# Mutating a minibinder against histone H2A

The target is histone H2A from *Tribonema minus*, a DNA-packaging protein. Its binding site is mostly helical, with hydrophobic patches bordered by charged residues. All structures and outcomes here are computed predictions, plausible but never measured.

Target: MVAVKRAAKAKKDGGKRKKAAPRTFVSNISDVCKTLHSSKVSLGSRAKRTLDSMALQVIDEVCTAAEEARKLSKRQTVSDGEVVAGVKCYLPGELLKHAIAEGTKAVVKYGATEKGSRTTRAGLSMSVSHTENRMRQRVASRVRVGDKAAVFLAAVVEYVVAEVVETAGSLVLARAATSKSKTKSARPRVKVADLMLAIEGDKTAHAFVTGKAKVDAKHGGDAELHELFGGAVYMKSM

Starting 80-residue binder: MSDDDDDDSDDLIEESSRELRKIVRRLDPEEAARVGRKALEHFMKNDDDDDDDGDDPLDDQIVASLMLRFFLRRKKDDER

Here is the predicted structure of the unmutated complex.
Amino acid sequence: MVAVKRAAKAKKDGGKRKKAAPRTFVSNISDVCKTLHSSKVSLGSRAKRTLDSMALQVIDEVCTAAEEARKLSKRQTVSDGEVVAGVKCYLPGELLKHAIAEGTKAVVKYGATEKGSRTTRAGLSMSVSHTENRMRQRVASRVRVGDKAAVFLAAVVEYVVAEVVETAGSLVLARAATSKSKTKSARPRVKVADLMLAIEGDKTAHAFVTGKAKVDAKHGGDAELHELFGGAVYMKSM
Amino acid sequence: MSDDDDDDSDDLIEESSRELRKIVRRLDPEEAARVGRKALEHFMKNDDDDDDDGDDPLDDQIVASLMLRFFLRRKKDDER
Repeated sequence: MVAVKRAAKAKKDGGKRKKAAPRTFVSNISDVCKTLHSSKVSLGSRAKRTLDSMALQVIDEVCTAAEEARKLSKRQTVSDGEVVAGVKCYLPGELLKHAIAEGTKAVVKYGATEKGSRTTRAGLSMSVSHTENRMRQRVASRVRVGDKAAVFLAAVVEYVVAEVVETAGSLVLARAATSKSKTKSARPRVKVADLMLAIEGDKTAHAFVTGKAKVDAKHGGDAELHELFGGAVYMKSM
Repeated sequence: MSDDDDDDSDDLIEESSRELRKIVRRLDPEEAARVGRKALEHFMKNDDDDDDDGDDPLDDQIVASLMLRFFLRRKKDDER
């Protein structure tokens, strides 16, 4: 927890009691949203953290499958070939086609460019190095992660994030446009509920917008969710 | 306090994420839909952009797992 407001003084005291914040994709995801919606929409703090968790889970699932492909081919490196195999196992149909195209495009751009960070060379917002670090945590300790593998997977992750953010941002912008409020002084903001509405499809969203599906604020649902999921988190705090 | 403690904390978070994903994967499609609707109701009721409630039963990893399950199902259905 780093909360020191005296930055220069905090550096003299830093290290002894302060933990550096974990690296995340949160700022990268903010940049994706700004690009997709021309800065007309922002992401709420929790929405950004949720999308960061989603990005990490995509990496984990693809890497699990890529590691299996590596084992079958008896290689000591997870290359972009293994990542492609992993993505094919994880993503369906048209999403897969587009994800492979984005990954391939990023690797080609990366190879054609010689200066700048790997992320910039690949034309990405999602950090290649952070993606690579996560991949290393998911493969066996003696297995290497190929340079192009990290670039490819970062592009796939960015594509998945972009699809969700594009849909949620469009939903929020459409809702803001229909409100016709003269008091709207801030950019509309994508919240976690908007992310979920964007993914659930129009039928669920319509039910909640029209009031046909009502929220029971006082009973039942939160306790059931806590019982179902809260225990799994506590089981890991030994 | 050492950076090794930070590494141990990161390991516990990663293991917890795997366990949460297993829970979501075990839900049959009807259960997953029901849980997803309850999660949506939860966030519509508690639609607070600055929400950092430590007691929230739906931490970011659970919500991300549900989102991915529905996103991938939705995209599969769109292939028809």

Mutated residues always belong to the binder, and their contact partners to the target.

## Step 1: glutamate 19 to arginine, aspartate 59 to arginine

Glu19 in helix 1 has no lasting partner, while loop residue Asp59 grazes Arg46 and Val233. The double mutant is a weaker predicted hit than the running best. Arg19 stays free, Arg59 sits near Arg46, and the binder shifts. Repulsion is plausible, though neither mutation is isolated.

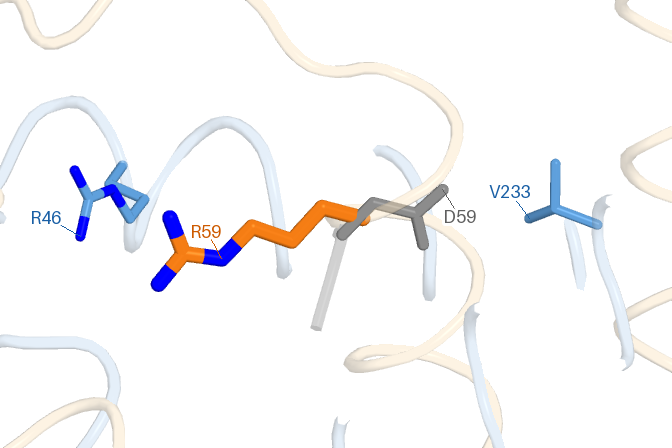
Aspartate 59 to arginine (old side chain gray, new orange), with target Arg46 and Val233 in blue. Here and below, any dashes link polar atoms that lie close in one sampled model; only those that persist from model to model count as bonds in the text.

## Step 2: serine 9 to arginine

Ser9 in helix 1 brushes Lys19. Predicted binding is diminished. Arg9 finds no stable partner, and binder Ser16, Ile23 and Ala39 lose packing, for no obvious reason.

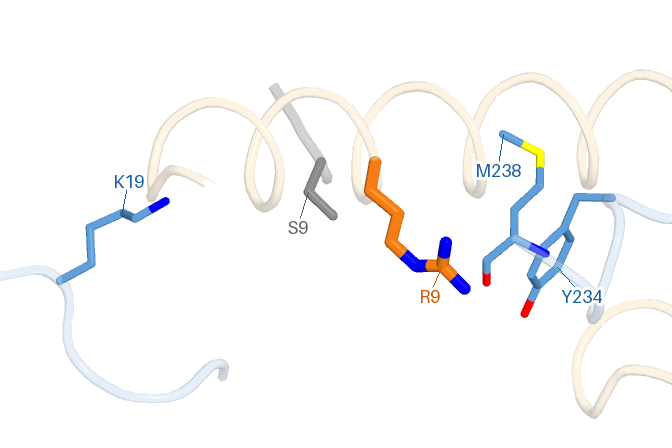
Serine 9 to arginine, with target Lys19.

## Step 3: alanine 33 to arginine, lysine 75 to tyrosine

Ala33 in helix 2 has no regular partner; Lys75 in helix 3 touches Leu95 and forms a salt bridge with Glu163. The computed affinity exceeds that of the running best, so both mutations are kept. Arg33 stays free, while Tyr75 retains Leu95 without the bridge. A ring may suit this partly hydrophobic spot, but either mutation could be responsible.

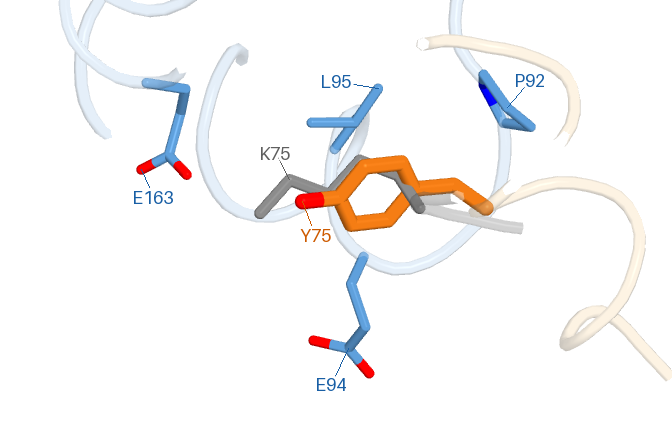
Lysine 75 to tyrosine, with target Leu95 and Glu163.

## Step 4: leucine 20 to phenylalanine, proline 57 to tyrosine

Leu20 in helix 1 rests on Ala232, and loop residue Pro57 on Leu225 and His226. This binder is predicted to engage less tightly than the running best. Both rings keep those partners and Phe20 adds Val233, but binder His42 and Leu58 lose packing, suggesting crowding.

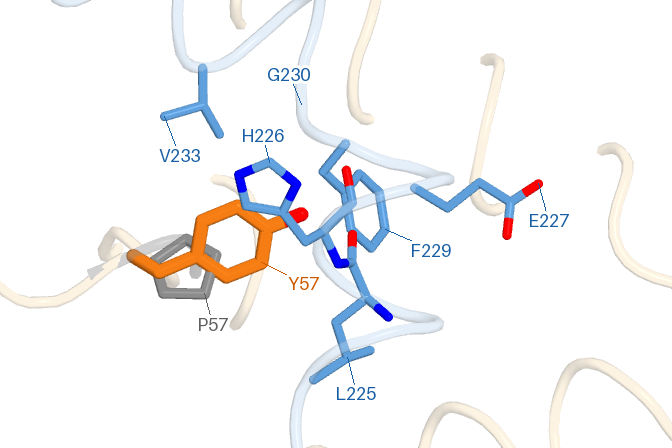
Proline 57 to tyrosine, with target Leu225 and His226.

## Step 5: methionine 44 to tyrosine

Met44 in helix 2 lies against Leu197, Phe208 and Val215. The modelled consequence for complex formation is a loss. Tyr44 hydrogen-bonds to the Phe208 backbone but gives up Leu197. Flexible methionine probably fits this patch better.

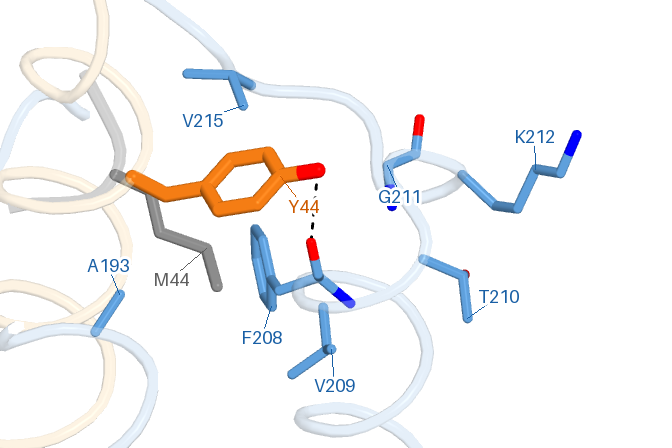
Methionine 44 to tyrosine, with target Phe208 and Val215.

## Step 6: leucine 20 to phenylalanine

Leu20, which touches Ala232, now changes alone. The result is a weaker predicted hit than the running best. Phe20 gains no partner and binder Pro57 loses Leu225, so the bulk may disturb nearby packing.

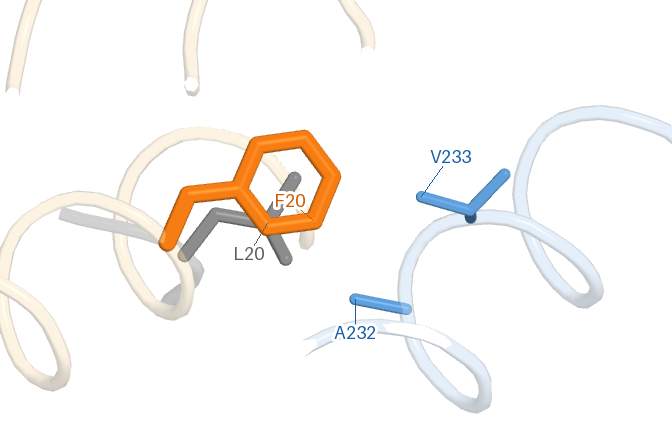
Leucine 20 to phenylalanine, with target Ala232 and Val233.

## Step 7: phenylalanine 71 to leucine

Phe71 in helix 3 contacts Leu95, Val160, Glu163 and Val164. Predicted binding is enhanced, and the mutation carries forward. Leu71 keeps only Leu95, but binder Leu72 gains Pro92 and binder Tyr75 gains Glu94. A smaller side chain may let the helix end settle.

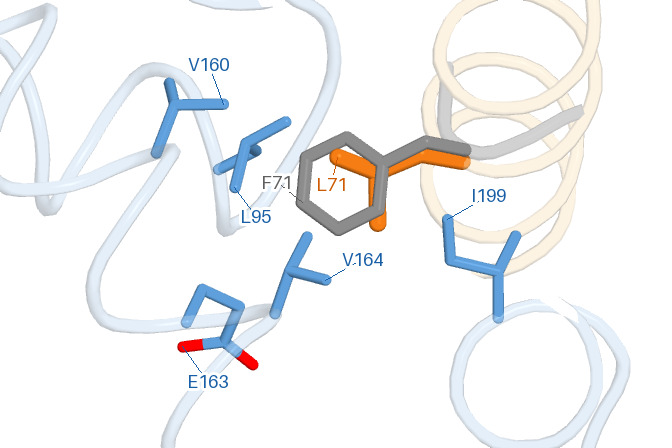
Phenylalanine 71 to leucine, with target Leu95, Val160, Glu163 and Val164.

## Step 8: leucine 40 to tyrosine

Leu40 in helix 2 nestles among Ala193, Leu197 and Phe208. The computed affinity trails far behind that of the running best. Tyr40 holds only Phe208, and binder Lys38, Phe43 and Pro57 lose contacts. The pocket probably cannot accommodate a large, polar-tipped ring.

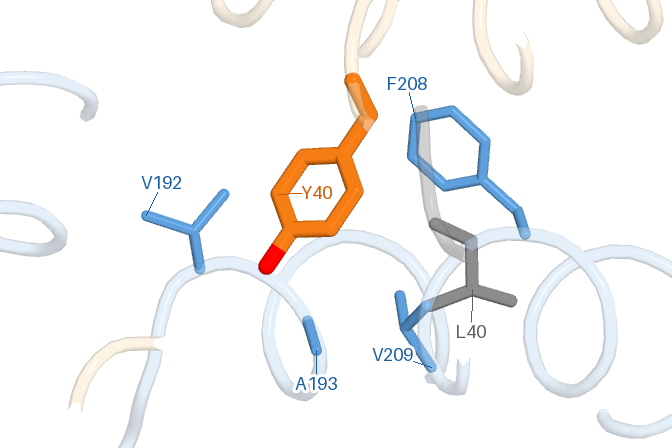
Leucine 40 to tyrosine, with target Ala193 and Phe208 and the old binder overlaid on the new pose.

## Step 9: aspartate 59 to glutamate

Asp59 now forms a salt bridge with Lys236. The mutant is predicted to engage far less tightly than the running best. Glu59 pairs with Arg46 instead, the binder moves, and its Pro57 leaves Leu225 and His226. With charge unchanged, length seems to matter.

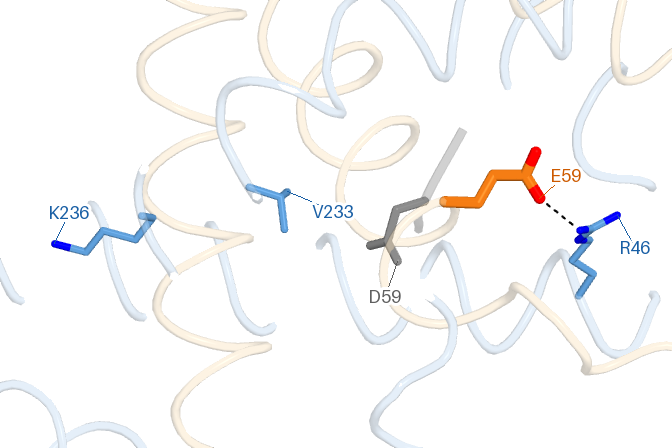
Aspartate 59 to glutamate, with target Arg46 and Lys236.

## Step 10: phenylalanine 70 to glycine

Phe70 in helix 3 only skims Ile199 and Glu200. The modelled effect on complex formation is a gain, and the mutation is kept. Gly70 hardly reaches Ile199, but binder Arg37 now pairs with Glu200, binder Leu40 meets Met196, and binder Leu71 meets Ile199. The ring may have obstructed its neighbors.

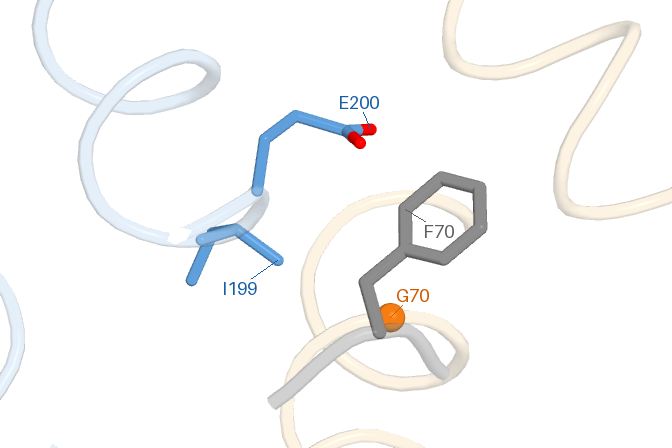
Phenylalanine 70 to glycine, with target Ile199 and Glu200.

## Step 11: alanine 64 to glycine

Ala64 in helix 3 sits against Ser53 and Met54. The mutant is a comparable predicted hit, so the running best stands. Gly64 makes only glancing contact, perhaps offset by binder Asp60 and Met67 reaching Thr50.

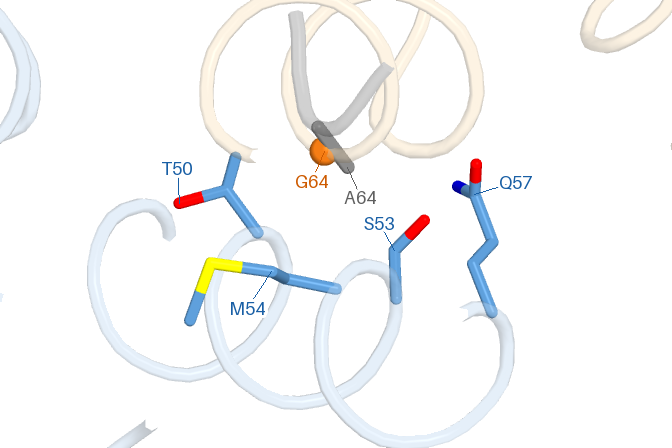
Alanine 64 to glycine, with target Ser53 and Met54.

## Step 12: glutamate 14 to aspartate

Glu14 in helix 1 bridges to Arg134 and Arg138, close to target Asp60. Predicted binding is preserved, and the mutation is not kept. Asp14 retains both salt bridges, suggesting that charge matters more than reach here.

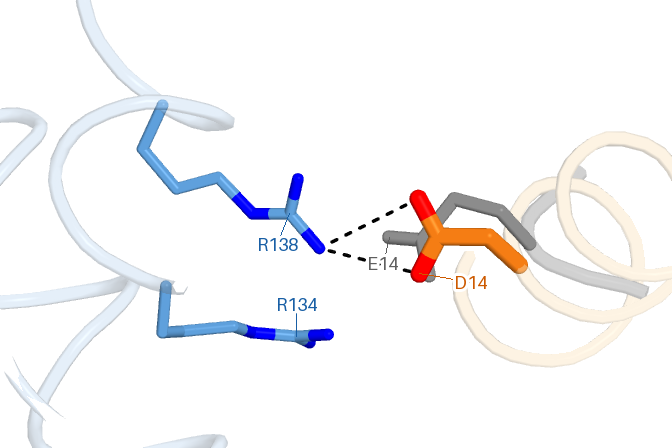
Glutamate 14 to aspartate, with target Arg134 and Arg138.

## Step 13: aspartate 49 to glutamate

Loop residue Asp49 pairs with Arg189. The computed affinity roughly equals that of the running best, which stays. Glu49 keeps the bridge and adds packing against Arg189 and Lys191, apparently to little benefit.

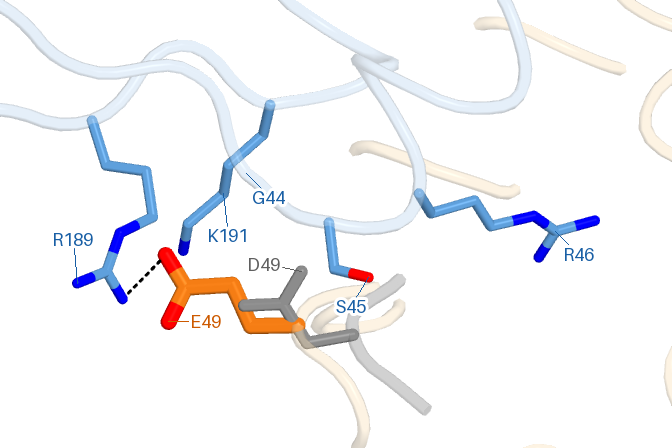
Aspartate 49 to glutamate, with target Arg189 and Lys191.

## Step 14: aspartate 77 to asparagine

Asp77, in the tail, has no persistent partner. The mutant is expected to engage about as tightly as the running best and is set aside. Asn77 is also free, which probably explains the tolerance.

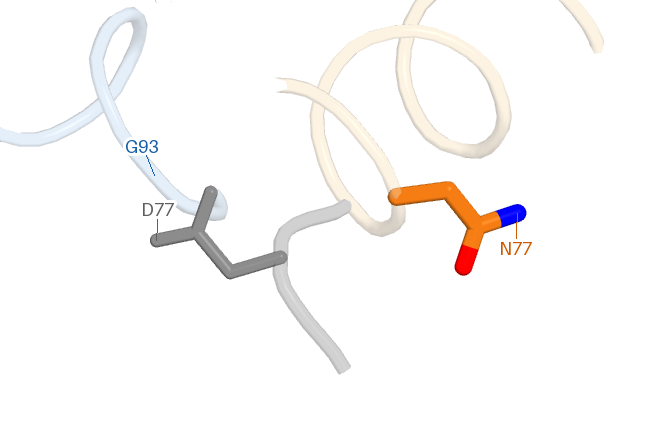
Aspartate 77 to asparagine, with target Gly93.

## Step 15: leucine 20 to valine

Leu20 now touches Ala232, Val233 and Lys236. The modelled result for complex formation is a loss. Val20 trades those partners for Phe229. Since phenylalanine also falls short, leucine's particular shape seems preferred.

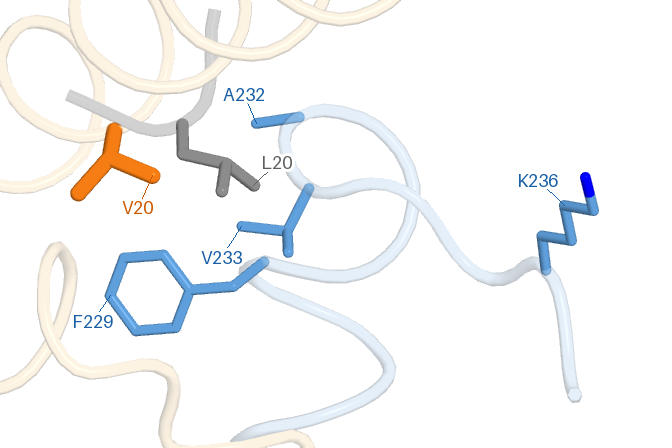
Leucine 20 to valine, with target Phe229, Ala232, Val233 and Lys236.

## Step 16: leucine 40 to tyrosine

With Gly70 in the binder, Leu40 contacts Ala193, Met196 and Leu197. The mutant is a far weaker predicted hit than the running best. Tyr40 swaps Met196 for Phe208, and binder His42 and Pro57 lose Leu225. Again, the ring appears to disrupt surrounding packing.

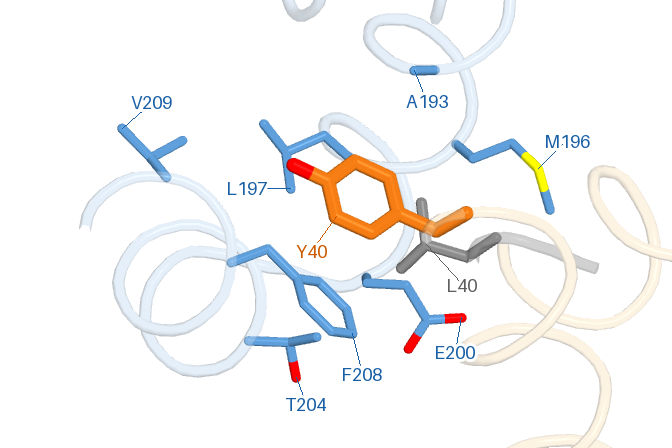
Leucine 40 to tyrosine, with target Ala193, Met196, Leu197 and Phe208.

## Step 17: lysine 38 to tyrosine

Lys38 in helix 2 leans on Leu225. Predicted binding is greatly diminished. Tyr38 adds His226 and Phe229, but the binder shifts, bringing its Glu41 near the like-charged Asp222 and costing helix 1 contacts. That displacement likely outweighs the local gain.

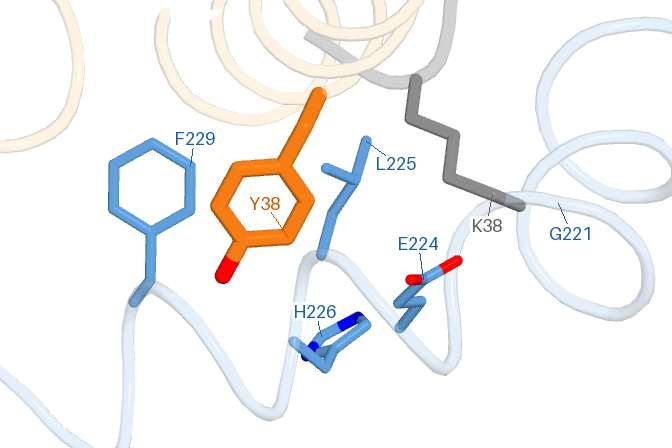
Lysine 38 to tyrosine, with target Leu225, His226 and Phe229.

## Step 18: aspartate 6 to arginine, valine 63 to alanine

Asp6 in helix 1 has no stable partner; Val63 in helix 3 rests on Thr50. This binder is predicted to engage far less tightly than the running best. Arg6 stays free, Ala63 merely grazes Thr50 and Val192, and binder Leu20 slips off Ala232 and Val233. Lost valine packing is a plausible cause, but the mutations are not separated.

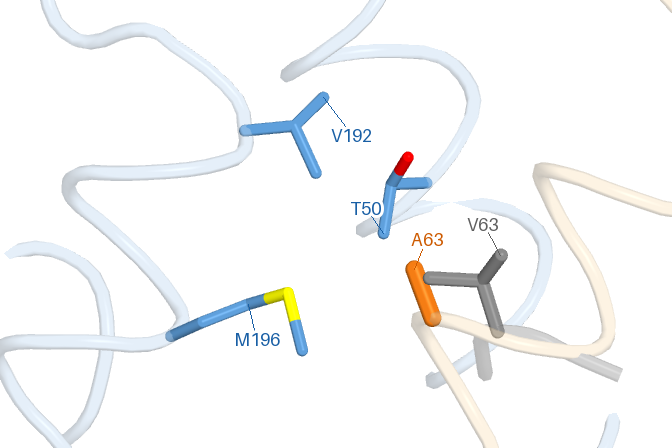
Valine 63 to alanine, with target Thr50 and Val192.

## The final design

The overall best comes from step 10 and is predicted to bind far better than the start. It combines alanine 33 to arginine, phenylalanine 70 to glycine, phenylalanine 71 to leucine and lysine 75 to tyrosine.

Final binder: MSDDDDDDSDDLIEESSRELRKIVRRLDPEEARRVGRKALEHFMKNDDDDDDDGDDPLDDQIVASLMLRGLLRRYKDDER

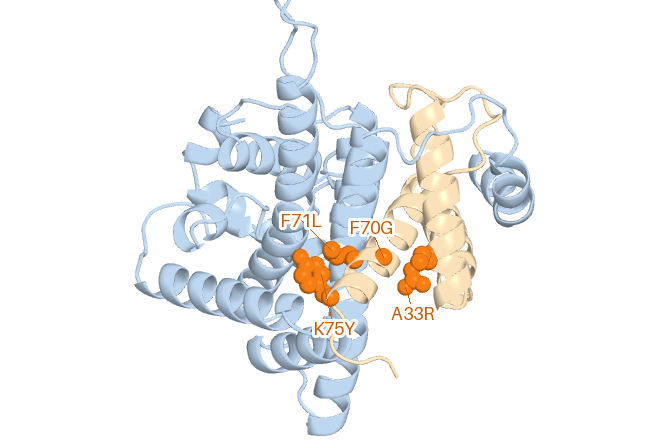
The final complex, with the target pale blue, the binder pale orange and mutated side chains as orange spheres.

## What this target wants

The predictions favor non-aromatic hydrophobic side chains at several binder positions: Leu20 against Ala232 and Val233, Leu40 against Ala193, Met196 and Leu197, Met44 against Phe208 and Val215, and Leu71 against Leu95 and Ile199. Binder Phe43, Met67 and Leu68 also carry the modelled interface, though no step tests them. Glycine is favored over phenylalanine at position 70, while support for binder Pro57, Val63 and Tyr75 comes only from paired mutations.

Around this core, the predictions favor acidic binder residues facing the target's arginines and lysines. Either acid serves at positions 14 and 49, but position 59 prefers aspartate, paired with Lys236.

They disfavor phenylalanine or valine at binder position 20, tyrosine at 38, 40 or 44, and arginine at 9 and possibly 59. Above all, they argue against bulk that wins local contacts while unseating the rest of the binder.